Researcher: A tryptophan sits on a helix at our target site, among polar and aliphatic neighbours. The target is a winged helix-turn-helix domain-containing protein from Fibrobacter, possibly just one domain of it.

The target sequence: MKVSDFPSQIVEDVFKALKQNRKAKYSWIQDNLGVSESTVLRAINDLKKMGYINSEHSKIKGEWQLLK

The starting binder, a 126-residue nanobody numbered sequentially along its chain: QVQLQESGGGLVQAGGSLRLSCAASERTEIIRAVGWFRQGPGKEREFAAAINRIIGRTYYADSVKGRFTISRDNDKNTVYLQMNSLKPDDTAVYYCAASLRGVPDDAYELSAYNYWGQGTQVTVSS

Co-folded model of the target and the binder:
């Protein structure tokens, strides 16, 4: 069953990956989820639009700024 | 090299349960996903279940959904396959496999897995 706050499973999985590694680079996310860079970028953008990542300051001191 | 050892196979009556274990050793930190595949008599090796080691996402073949549950214990470098409501058609050699990458869309593909165990026989009698 889809979580009500996520538009797709991959967007949810990217968010889970960021929670496990707040300093995750795109390549780390790609490798650990088995997805392309463009897929990661789209998921990050979706997370910003949804308010899960701070859209104005998405990273501070190398750490993703997760809002939820 | 990553080494995988399956255990927990055996003979069980239809409707019964078994729990398979897949213990990983050597360089286990590079493993990003673990899958279970099975090969029944006269059949090709087919996907049964997989789990992403990092985020815990699980994947199941339609034929086992609701009956099999894959789980992990990262502290023991072990993945389990709990098989309930077993049927004669579940009779197979079950193989554990490890992937160095996550496996969202290709979890069912043998080519996604880099290391394989020797297999453990599960026989379900009527």
């Amino acid at each position: 069953m889809k979580v009500s706050d996520f538009p797709s499973q991959i967007v949810e999985d990217v968010f889970k990956a960021l929670k496990q590694n707040r300093k995750a680079k795109y390549s780390w996310i790609q490798d650990n989820l088995g997805v392309s860079e463009s897929t990661v970028l789209r998921a990050i953008n979706d997370l910003k639009k949804m308010g899960y990542i701070n859209s104005e300051h998405s990273k501070i001191k190398g750490e993703w700024q997760l809002l939820k | 090299q990553v080494q995988l050892q399956e255990s927990g196979g055996g003979l069980v009556q239809a409707g019964g349960s078994l729990r398979l274990s897949c213990a990983a050793s050597e360089r286990t930190e590079i493993i990003r996903a673990v899958g279970w595949f099975r090969q029944g008599p006269g059949k090709e090796r087919e996907f049964a279940a997989a789990i992403n080691r990092i985020i815990g996402r699980t994947y199941y073949a339609d034929s086992v959904k609701g009956r099999f549950t894959i789980s992990r214990d990262n502290d023991k470098n072990t993945v389990y396959l709990q098989m309930n409501s077993l049927k004669p058609d579940d009779t197979a050699v079950y193989y554990c496999a490890a992937s160095l990458r996550g496996v969202p869309d290709d979890a069912y593909e043998l080519s996604a897995y880099n290391y394989w165990g020797q297999g453990t026989q599960v026989t379900v009698s009527s």

Modeller: Every structure and outcome here is predicted, and none is measured. The starting nanobody is our first baseline, and it has no reliable placement on the target.

Researcher: What does the binder mutation Ile55Phe, in CDR2, do?

Modeller: The modelled interaction gets weaker. Neither version docks convincingly, so contacts cannot say why.

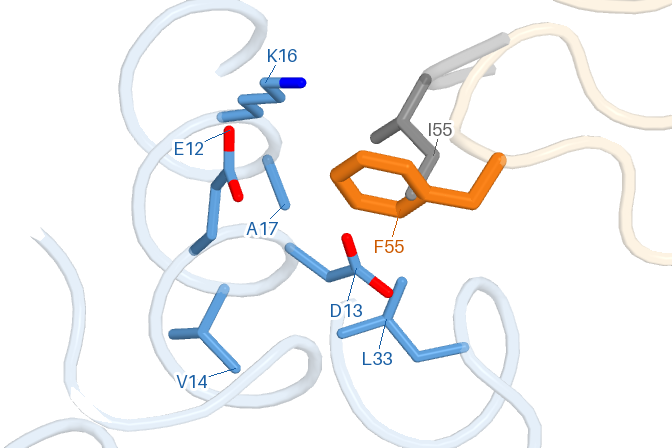
Ile55Phe near target Asp13, Lys16 and Leu33, with the old side chain gray, the new one orange and target residues blue. Throughout, dashed lines are the polar contacts of just the one model drawn; the description keeps to bonds found in a majority of the models.

Researcher: And Asn52Arg, in the same loop?

Modeller: It is predicted to destabilize the complex. The arginine adds length and positive charge, but there is no dependable pose to interpret.

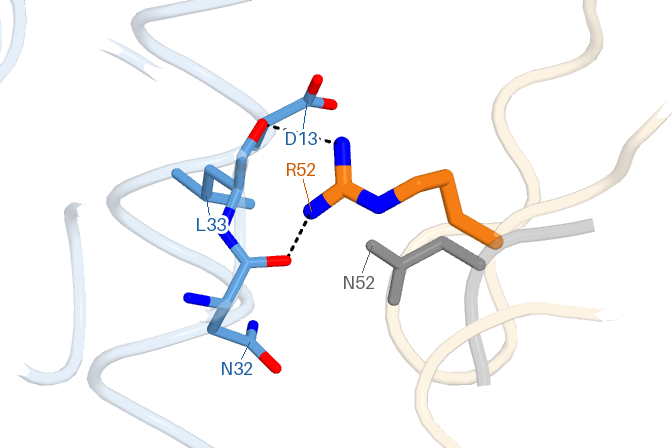
Asn52Arg beside target Asp13, Asn32 and Leu33.

Researcher: What about Gly102Ala in CDR3?

Modeller: Predicted binding weakens. A methyl group restricts the backbone, though with the placement still uncertain, the cause is unknown.

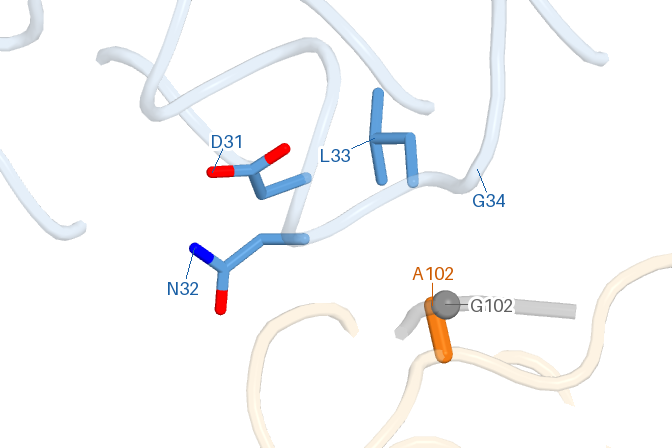
Gly102Ala with target Asp31, Asn32, Leu33 and Gly34.

Researcher: How does Ile54Leu in CDR2 fare?

Modeller: The modelled interaction gets stronger, and this becomes the baseline. A credible pose emerges, with Leu54 lying against the target's helical residues Ala17, Gln20, Trp28 and Asn32, and its backbone hydrogen bonding to Gln20. Leucine branches one carbon further out than isoleucine, which probably suits this patch.

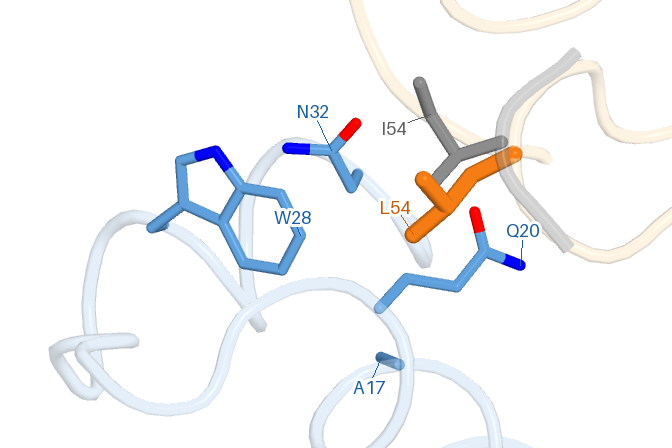
Ile54Leu among target Ala17, Gln20, Trp28 and Asn32.

Researcher: The next trial pairs Ile55His with Arg57Asn, both in CDR2.

Modeller: Together they are predicted to destabilize the complex greatly, and the pose becomes unreliable. In the baseline, Ile55 rests against target Asp13, Lys16 and Leu33. Arg57 touches target Gln9 and forms salt bridges with Glu12 and Asp13, despite the like charge of Lys16 nearby. Losing either the aliphatic packing or the charge could be responsible.

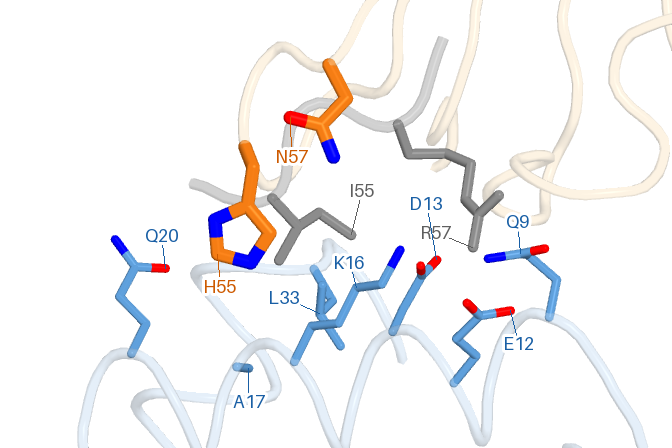
Ile55His and Arg57Asn near target Glu12, Asp13, Lys16 and Leu33.

Researcher: What happens with Arg32Lys in CDR1 plus Ile55Met?

Modeller: The modelled interaction is far weaker, with no trustworthy placement. The binder's Arg32 normally touches and hydrogen bonds to the target's Asn32. Lysine has fewer ways to donate such a bond, and methionine is floppier than isoleucine, but the effects cannot be separated.

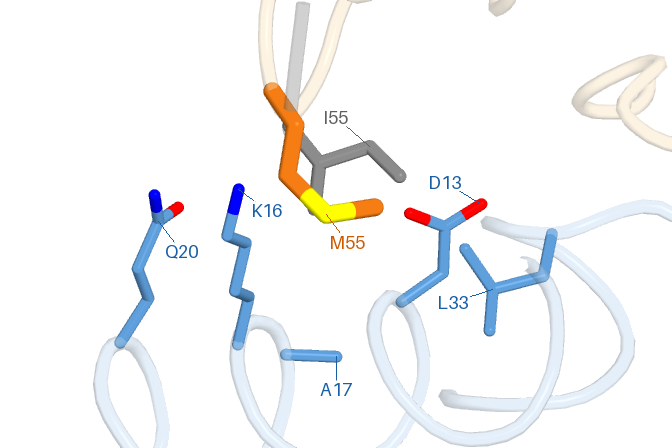
Ile55Met beside target Asp13, Lys16 and Leu33.

Researcher: And Arg32Lys with Leu54Ile?

Modeller: That pair is predicted to destabilize the complex. Lys32 keeps contact with target Asn32 but loses the hydrogen bond. Ile54 still meets target Trp28 and Asn32 but gives up Ala17 and Gln20, backbone bond included, while the binder's Ile55 picks up Ala17. This fits the earlier preference for leucine, although lysine may contribute.

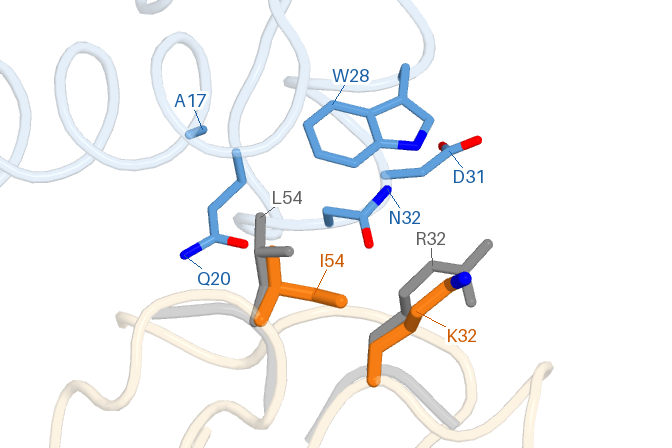
Leu54Ile and Arg32Lys with target Ala17, Gln20, Trp28 and Asn32.

Researcher: How about Leu54Phe?

Modeller: The modelled interaction weakens sharply. Leucine's fit around target Trp28 gives way to an uncertain pose. With isoleucine also less favored, shape seems to matter more than hydrophobicity alone, and the ring may be too bulky.

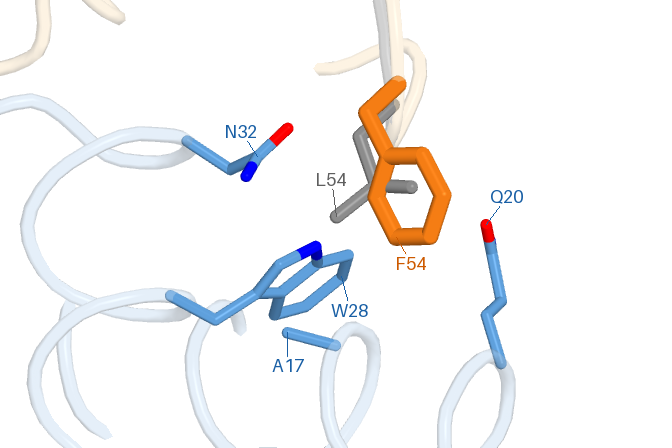
Leu54Phe near target Ala17, Gln20, Trp28 and Asn32.

Researcher: What comes of Ile55Pro with Asp105Phe in CDR3?

Modeller: A large predicted destabilization, leaving the docking in doubt. Asp105 has no consistent target contact, whereas Ile55 does. Proline may disturb that packing and bend CDR2, but an effect of phenylalanine on CDR3 cannot be excluded.

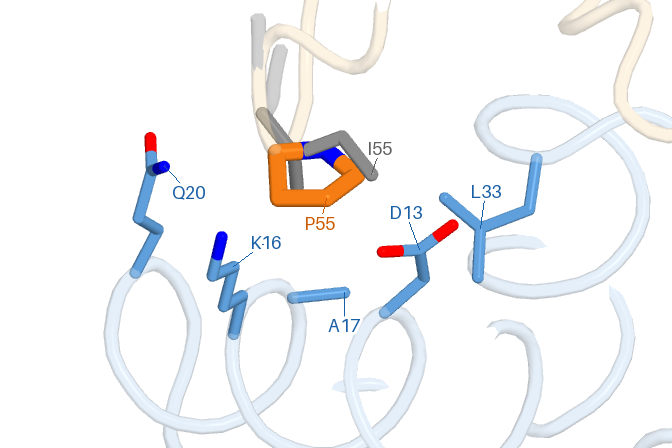
Ile55Pro, laid onto the baseline's pose, near target Asp13, Lys16 and Leu33.

Researcher: And Gly102Met?

Modeller: The modelled interaction gets much weaker, and no pose is convincing. The baseline's Gly102 makes a backbone-to-backbone hydrogen bond with target Asp31. Since alanine is also disfavored, this close approach may need glycine's small size or backbone freedom.

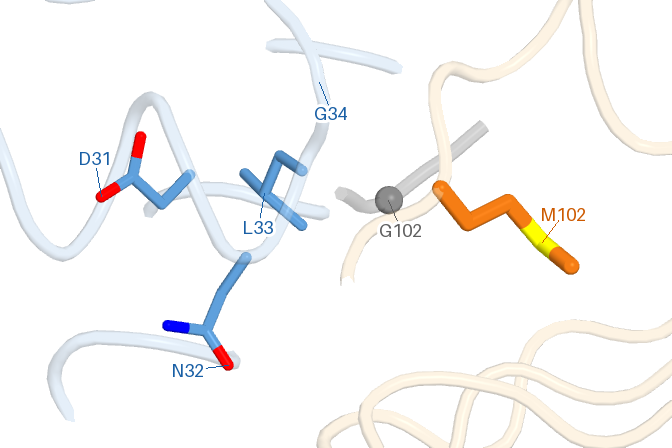
Gly102Met beside target Asp31, Asn32, Leu33 and Gly34.

Researcher: What does Arg57Ser do alone?

Modeller: It is predicted to destabilize the complex severely, and the binder has no settled position. Short, neutral serine cannot replace the salt bridges to target Glu12 and Asp13. A long, positive side chain appears important, consistent with the asparagine trial.

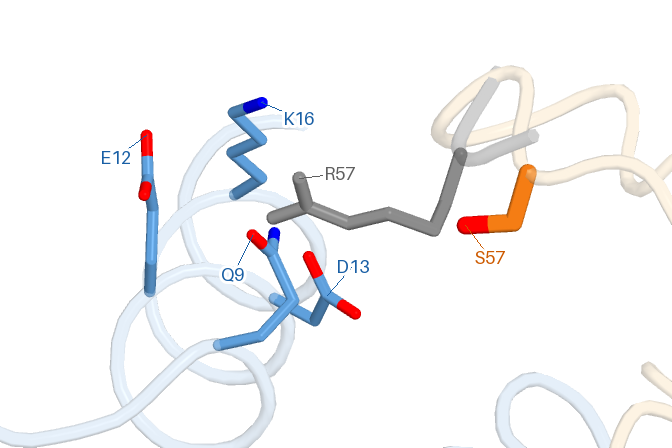
Arg57Ser with target Gln9, Glu12, Asp13 and Lys16.

Researcher: Next is Arg32Ala with Val103Ile in CDR3.

Modeller: The modelled interaction gets weaker. Ala32 only grazes target Asp31 and Asn32, without arginine's hydrogen bond or packing. Ile103 brushes target Leu33 just as valine does. Lost reach in CDR1 is the likelier cause, though this trial does not isolate it.

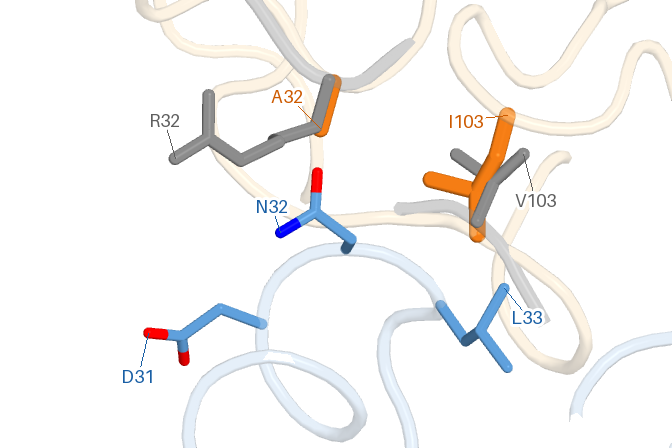
Arg32Ala and Val103Ile near target Asp31, Asn32 and Leu33.

Researcher: What about Arg32Lys with Asn52Leu?

Modeller: These are predicted to stabilize the complex, and both enter the baseline. The contacts do not explain it. Lys32 stays against target Asn32 without arginine's hydrogen bond. Leu52 gives up asparagine's bond to that same residue's backbone and only skims it and target Leu33. Neither mutation can take the credit alone.

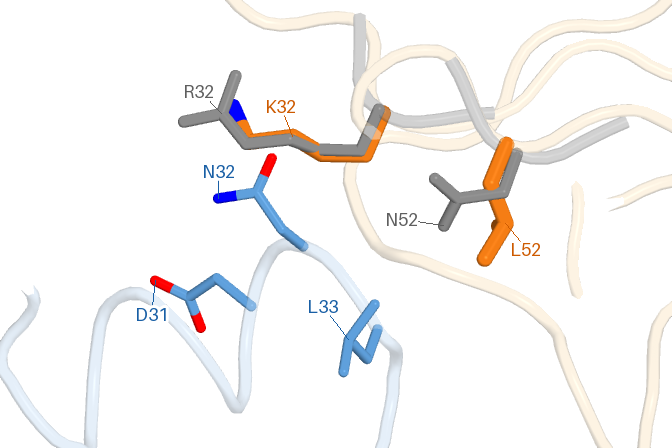
Arg32Lys and Asn52Leu beside target Asp31, Asn32 and Leu33.

Researcher: And Leu52Arg from there?

Modeller: Predicted binding is far weaker, and the placement becomes doubtful. Leucine has only slight contact to lose, so arginine's length or charge may be unwelcome near target Asn32 and Leu33. That agrees with Asn52Arg.

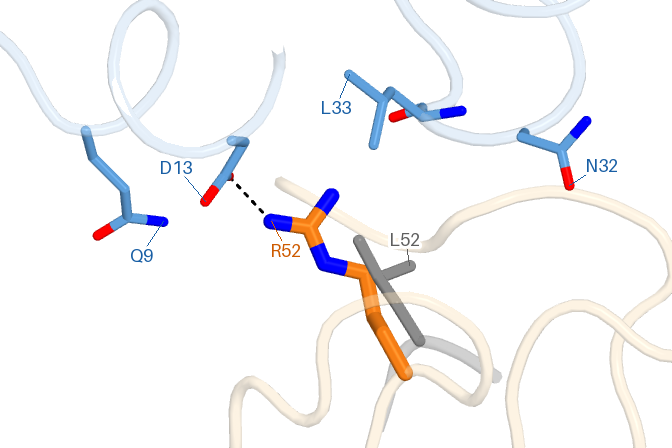
Leu52Arg with target Gln9, Asp13, Asn32 and Leu33.

Researcher: How does Pro104Tyr in CDR3 fare?

Modeller: The modelled interaction gets stronger, giving a new baseline. Proline sits against target Leu33 and Gly34. Tyrosine reaches across target Ile10, Asp13, Leu33 and Val35, hydrogen bonding to Asp13 and the Ile10 backbone. The backbones of binder Tyr104 and Val103 both bond to that of Leu33. A ring with a polar tip seems to suit this mixed surface, and replacing proline frees a backbone NH. Meanwhile, binder Arg57 loses target Gln9 and Glu12 but moves clear of Lys16.

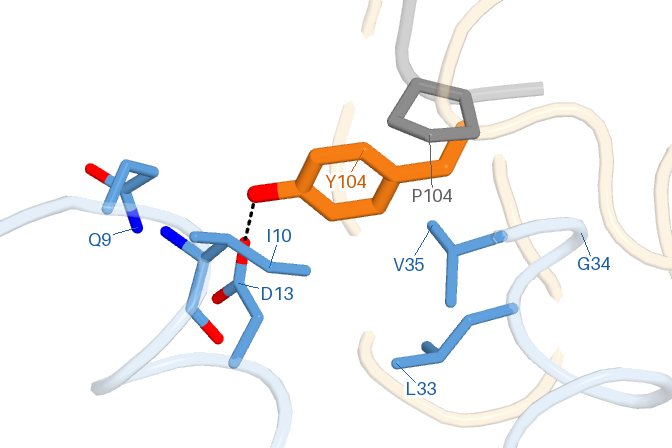
Pro104Tyr among target Ile10, Asp13, Leu33, Gly34 and Val35.

Researcher: And Leu100Pro with Leu110Glu, both in CDR3?

Modeller: The modelled interaction is essentially unchanged, so the baseline stays. Neither position holds a lasting target contact before or after. Binder Ile55 gains target Ala17 and Arg57 regains Gln9, with no evident benefit.

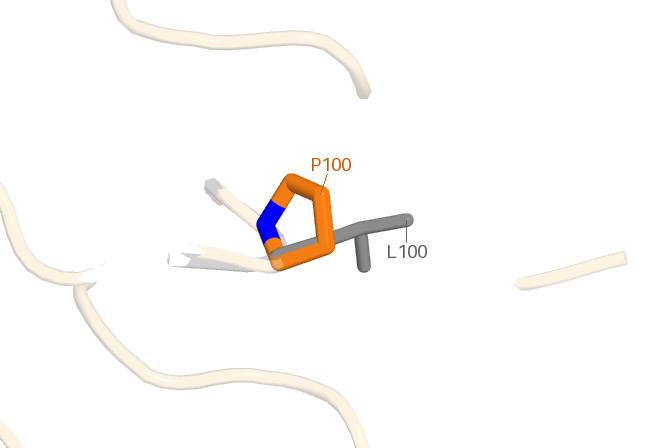
Leu100Pro, with no target residue close enough to draw.

Researcher: Which design is best overall?

Modeller: The one carrying Arg32Lys, Asn52Leu, Ile54Leu and Pro104Tyr. Its predicted interaction is far stronger than the start's, with moderate confidence in the interface.

Its sequence: QVQLQESGGGLVQAGGSLRLSCAASERTEIIKAVGWFRQGPGKEREFAAAILRLIGRTYYADSVKGRFTISRDNDKNTVYLQMNSLKPDDTAVYYCAASLRGVYDDAYELSAYNYWGQGTQVTVSS

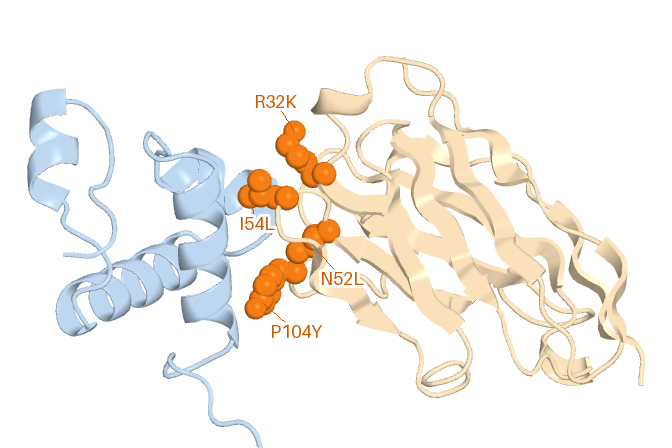
The final complex, with the target pale blue, the binder pale orange and the side chains that differ from the start as orange spheres.

Researcher: What does this target want from a binder?

Modeller: In CDR2, the predictions favor leucine at 54 against target Trp28, Ala17 and Gln20, isoleucine at 55 against Leu33 and its neighbours, and arginine at 57 paired with Asp13. In CDR3, they favor glycine at 102 and backbone hydrogen bonds from 102 through 104 to target Asp31 and Leu33, with tyrosine at 104 supplying both packing and polar contacts. Lysine at binder position 32, reaching target Asn32, is favored together with leucine at 52.

They argue against arginine at 52, isoleucine or phenylalanine at 54, a short neutral residue at 57, and alanine or methionine at 102. Every replacement tried at 55 is also disfavored, though mostly alongside a second mutation.